# Nanobody substitutions against an ADP-dependent glucokinase-like protein

The target is an ADP-dependent glucokinase-like protein from jawed vertebrates, possibly a single domain.

Target sequence: VNACVDVVLSGVKLLEALGLEPGDGKNHAVLSSRQDLQEAFAHFMGKGAAAERFFSDAEAFRHIARTAAEFPGAQLYVGGNAALIGQKLAANPELKILLCGPVGPKLHELLDDNVVVPPESMQERDEFHLILEYQAGEEWGPVRAPNANRFIFSHDLSNGALNTLEVFVSSLDEFQPDLVVLSGLHMMEGQSKEMRQRRLME

Starting nanobody: QVQLVESGGGLVQAGGSLRLSCAASGSTLSIYSVGWYRQAPGKERELVAAIFSDGDITYYADSVKGRFTISRDNAKNTVYLQMNSLKPEDTAVYYCAANSSGSVKEYWGQGTQVTVSS

The target's site includes the Phe71–Ala74 loop, strand residue Leu76, and helical residues such as Ala17, Glu70, Lys106 and Glu109. Numbering is sequential along each chain, not an antibody scheme. All structures and binding changes are computed, not measured. Each round alters the parent, the best binder so far.

## Round 1: tryptophan in place of Val104

Binder Val104, in CDR3, rests against target Lys106, Glu109 and Leu110. How does tryptophan alter the interaction?

The predicted interaction is greatly diminished. No reliable pose emerges, so the cause is unclear.

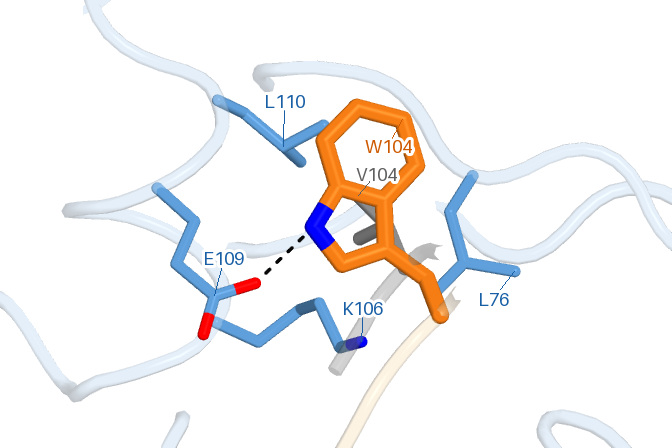
Tryptophan in place of Val104 near Lys106, Glu109 and Leu110, with the old side chain gray, the new orange and target residues blue. Here and below, any dashes link polar atoms that lie close in one sampled model; a bond that most other predictions lack is treated as absent in the text.

## Round 2: alanine in place of Ser33

In CDR1, Ser33 touches target Glu70 and hydrogen-bonds to its backbone. Does alanine improve complementarity?

No, predicted binding is essentially unchanged, and the parent stays. Alanine keeps the contact without the hydrogen bond, suggesting the hydroxyl is dispensable.

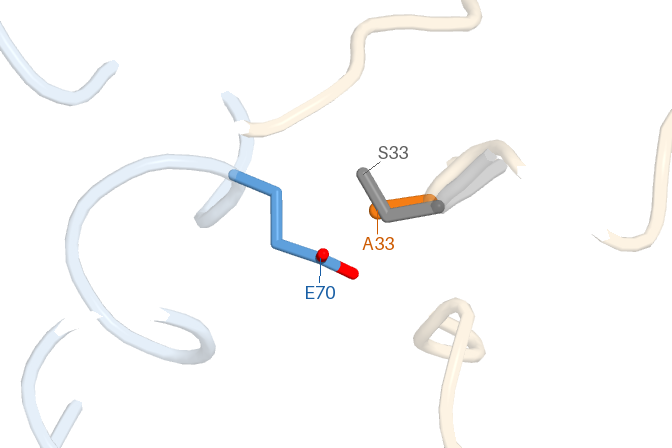
Alanine in place of Ser33, beside target Glu70.

## Round 3: histidine in place of Ser103

CDR3's Ser103 hydrogen-bonds to target Glu109 and, through its backbone, Lys106. Is the histidine variant stronger than the parent?

No, it is predicted to be far weaker. Its placement is uncertain, but a ring may not fit where serine does.

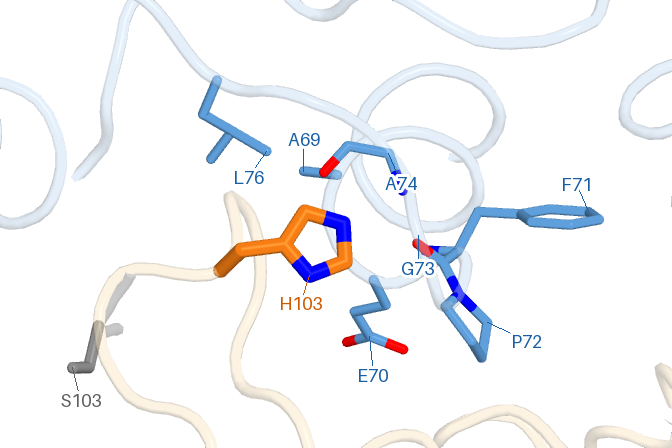
Histidine in place of Ser103, overlaid on the parent's pose, with target Ala69–Ala74 and Leu76.

## Round 4: arginine in place of Asn99 and Lys105, threonine in place of Val104

In CDR3, Asn99 grazes target Glu70 and Pro72, Val104 meets Lys106, Glu109 and Leu110, and Lys105 skims Glu109. How do these substitutions alter the interaction?

The modelled interaction is about the same, so none is kept. Arg99 contacts target Glu70 and hydrogen-bonds to the Phe71 and Ala74 backbones. Thr104 touches target Leu76 and Leu110 but loses the backbone bond to Glu109, while Arg105 has no lasting partner. Gains and losses may cancel.

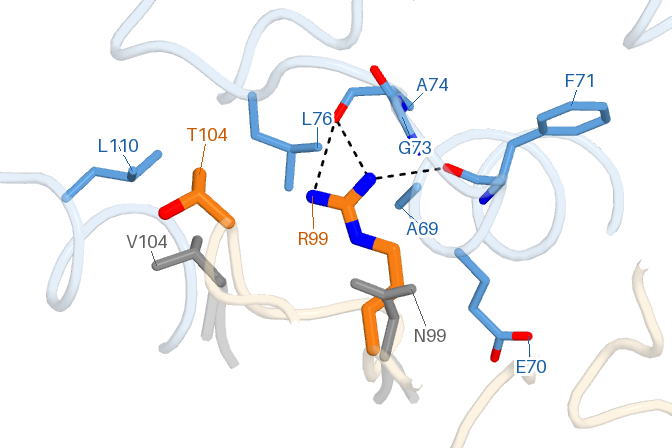
Threonine in place of Val104 and arginine in place of Asn99, near target Glu70, Phe71, Ala74 and Leu110.

## Round 5: tyrosine in place of Ser33

Ser33 lies against target Glu70. Does tyrosine improve the fit?

No, predicted binding worsens sharply, with no dependable pose. Since alanine is tolerated, crowding is a plausible cause.

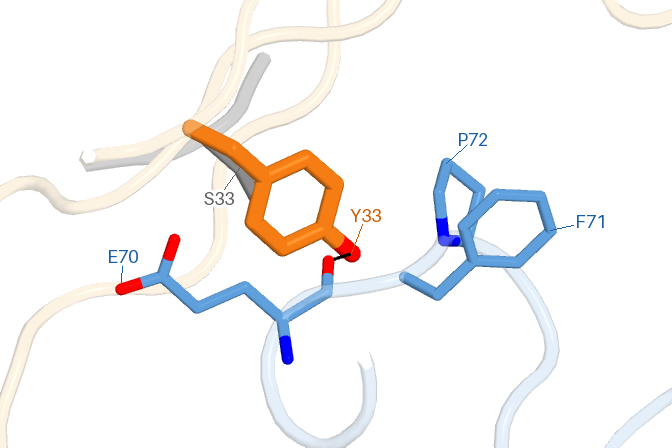
Tyrosine in place of Ser33, with target Glu70, Phe71 and Pro72.

## Round 6: tyrosine in place of Ser103

Ser103 bonds to target Lys106 and Glu109. Is the tyrosine variant a stronger binder?

No, it is computed to be much weaker and cannot be placed reliably. As with histidine, a bulky ring may disrupt serine's close hydrogen bonding.

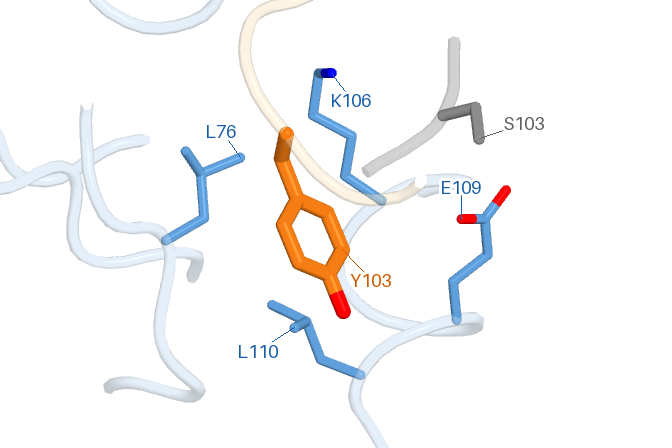
Tyrosine in place of Ser103, overlaid on the parent's pose, near target Lys106 and Glu109.

## Round 7: alanine in place of Ile57

Ile57, in CDR2, leans on target Ala17 and Thr67. How does alanine alter the interaction?

The predicted interaction is enhanced, and this variant becomes the parent. Ala57 only brushes target Ala17. Lost contact cannot itself explain the gain, but less bulk may let CDR2 settle better.

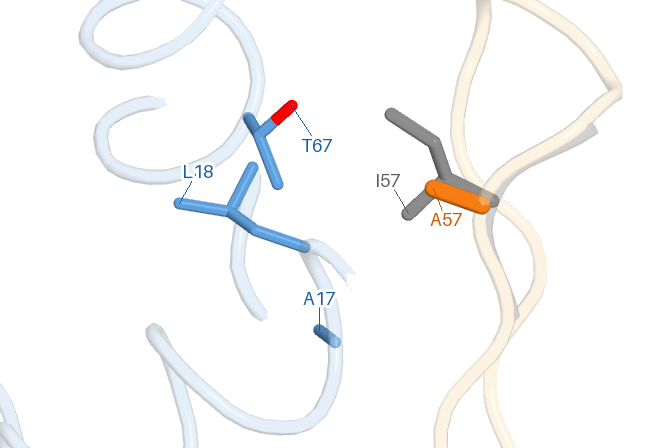
Alanine in place of Ile57, near target Ala17, Leu18 and Thr67.

## Round 8: asparagine in place of Ser33, tryptophan in place of Phe52, methionine in place of Ala57

Ser33 meets target Glu70 and Ala57 skims Ala17, while CDR2's Phe52 nestles among Ala17, Thr67, Glu70, Phe71 and Pro72. Do these substitutions improve complementarity?

No, modelled binding is far worse. Asn33 hydrogen-bonds to target Glu70, Trp52 to the Thr67 backbone, and Met57 reaches Leu18 and Thr67. However, binder Ser53 loses its bonds to Glu70. The added bulk may displace CDR2, though no single substitution can be blamed.

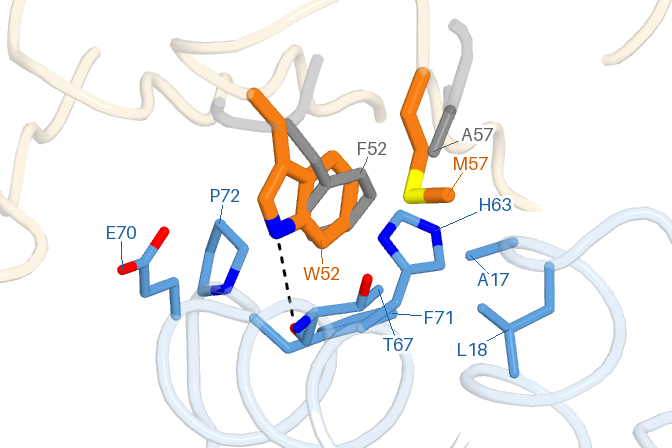
Tryptophan in place of Phe52 and methionine in place of Ala57, near target Leu18, Thr67, Phe71 and Pro72.

## Round 9: valine in place of Ser33

Ser33 bonds to the backbone of target Glu70. Is the valine variant stronger?

No, it is predicted to be far weaker. Val33 touches target Glu70 and Pro72, but binder Tyr37 loses Pro72 and binder Ser103 loses its bond to Glu109. Even a small branched side chain seems to shift the interface.

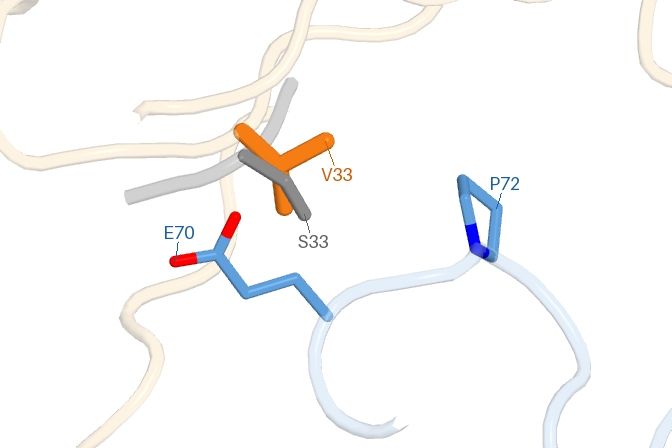
Valine in place of Ser33, with target Glu70 and Pro72.

## Round 10: threonine in place of Ser53, arginine in place of Asn99, tyrosine in place of Gly102

CDR2's Ser53 hydrogen-bonds to target Glu70. In CDR3, Asn99 grazes target Glu70 and Pro72, and Gly102 skims Pro105, Lys106 and Glu109. How do these substitutions alter the interaction?

The computed interaction is enhanced, and all three carry forward. Thr53 keeps serine's bonds and adds packing against target Glu70. Arg99 again reaches Glu70 and the Phe71 and Ala74 backbones, while Tyr102 makes little contact. Binder Ser101 gains a bond to Glu70, and binder Glu106 to the Gly73 backbone. This richer network may explain the gain, but no substitution is isolated.

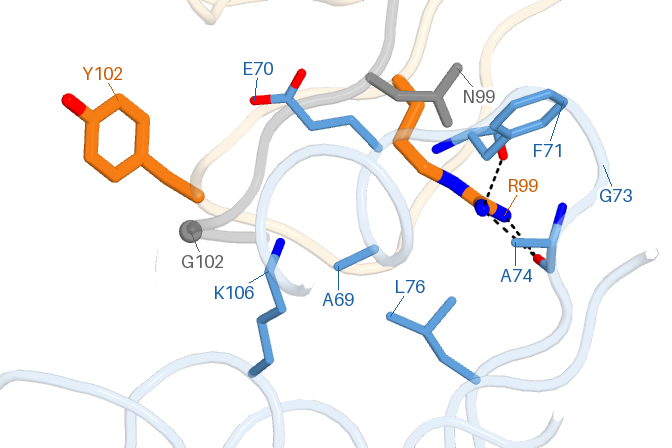
Arginine in place of Asn99 and tyrosine in place of Gly102, near target Glu70, Phe71, Ala74 and Lys106.

## Round 11: proline in place of Gly55

Gly55, in CDR2, has no persistent target contact. Does proline improve complementarity?

Yes, predicted binding improves, making this the parent. Pro55 also lacks a partner, but binder Thr58 gains a backbone-to-backbone hydrogen bond with target Ala17. Proline may stiffen the loop in a favorable shape.

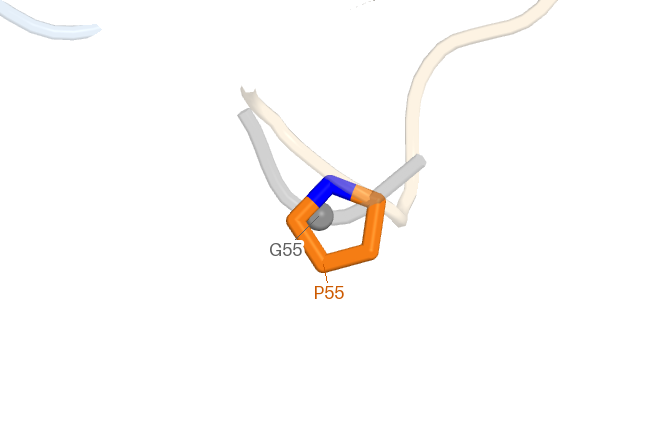
Proline in place of Gly55, with no target residue close enough to draw.

## Round 12: isoleucine in place of Ser33

Ser33 still sits against target Glu70. Is the isoleucine variant stronger?

No, it is predicted to be much weaker, and its pose is unresolved. Like valine and tyrosine, isoleucine is probably too bulky.

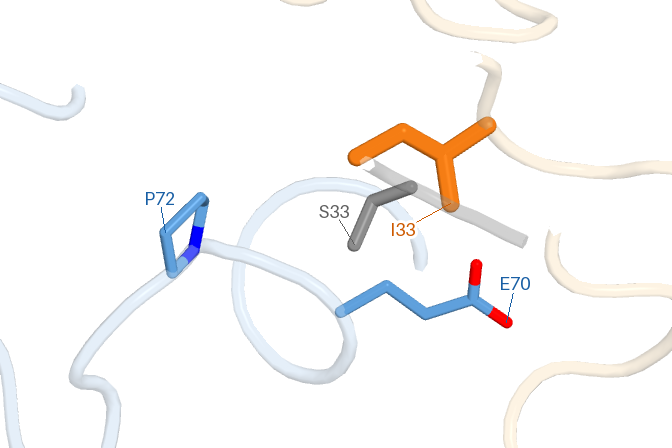
Isoleucine in place of Ser33, with target Glu70 and Pro72.

## Round 13: glycine in place of Phe52

Phe52 contacts target Ala17, Thr67 and Glu70–Pro72. How does glycine alter the interaction?

The modelled interaction is diminished. Gly52 merely grazes target Glu70, and binder Thr58 loses its bond to Ala17. Removing the ring likely leaves a hydrophobic hollow unfilled.

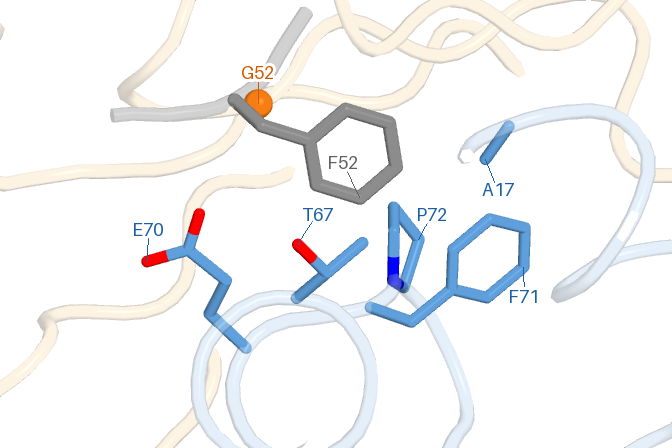
Glycine in place of Phe52, near target Ala17, Thr67 and Glu70–Pro72.

## Round 14: alanine in place of Ser33

Ser33 retains its bond to target Glu70's backbone. Does alanine improve complementarity in this parent?

No, predicted binding is about the same, so serine stays. Ala33 still touches Glu70, again suggesting that size matters more than the hydroxyl.

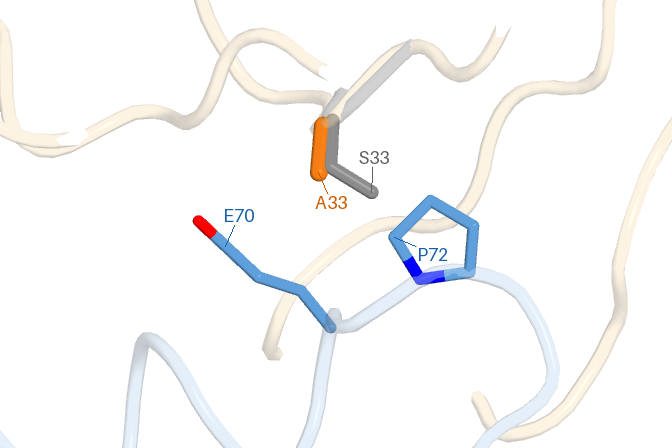
Alanine in place of Ser33, with target Glu70 and Pro72.

## Round 15: tyrosine in place of Val104

Val104 now contacts target Leu76, Lys106, Glu109 and Leu110. Is the tyrosine variant stronger?

No, it is predicted to be roughly equivalent and is not kept. Tyr104 trades target Glu109 and Leu110 for Ala69 and Glu70, while binder Ser100 and Ser103 each lose a hydrogen bond. A ring can apparently fit, so size alone may not explain tryptophan's result in the starting design.

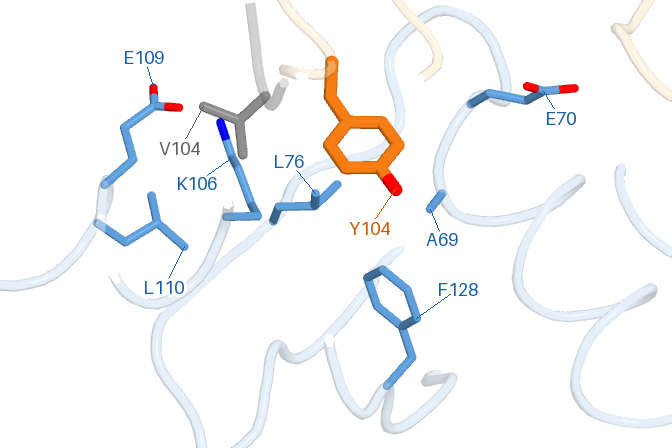
Tyrosine in place of Val104, near target Ala69, Glu70, Leu76 and Lys106.

## What the predictions favor

The best design, from round 11, carries Thr53, Pro55, Ala57, Arg99 and Tyr102, and is predicted to bind far better than the start.

Final sequence: QVQLVESGGGLVQAGGSLRLSCAASGSTLSIYSVGWYRQAPGKERELVAAIFTDPDATYYADSVKGRFTISRDNAKNTVYLQMNSLKPEDTAVYYCAARSSYSVKEYWGQGTQVTVSS

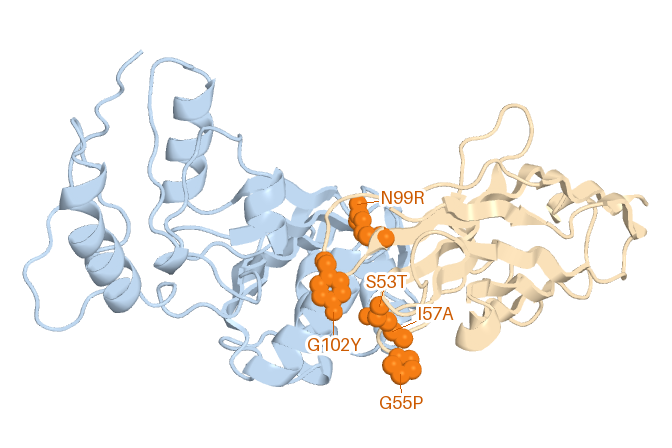
The final complex, with the target pale blue, the binder pale orange and substituted side chains as orange spheres.

The predictions favor a binder that surrounds target Glu70 with polar partners such as Thr53, Arg99 and Ser101, and hydrogen-bonds to the neighboring loop's backbone. Target Phe71 and Pro72 suit hydrophobic cover from binder Phe52, supported by Tyr37, Leu47, Ala50 and Tyr59. CDR2 does best with proline at 55 and alanine at 57. In CDR3, small polar Ser103 suits target Lys106 and Glu109, while position 104 tolerates valine or tyrosine.

They disfavor anything bulkier than serine or alanine at binder position 33, rings at 103, tryptophan at 104 and loss of the ring at 52.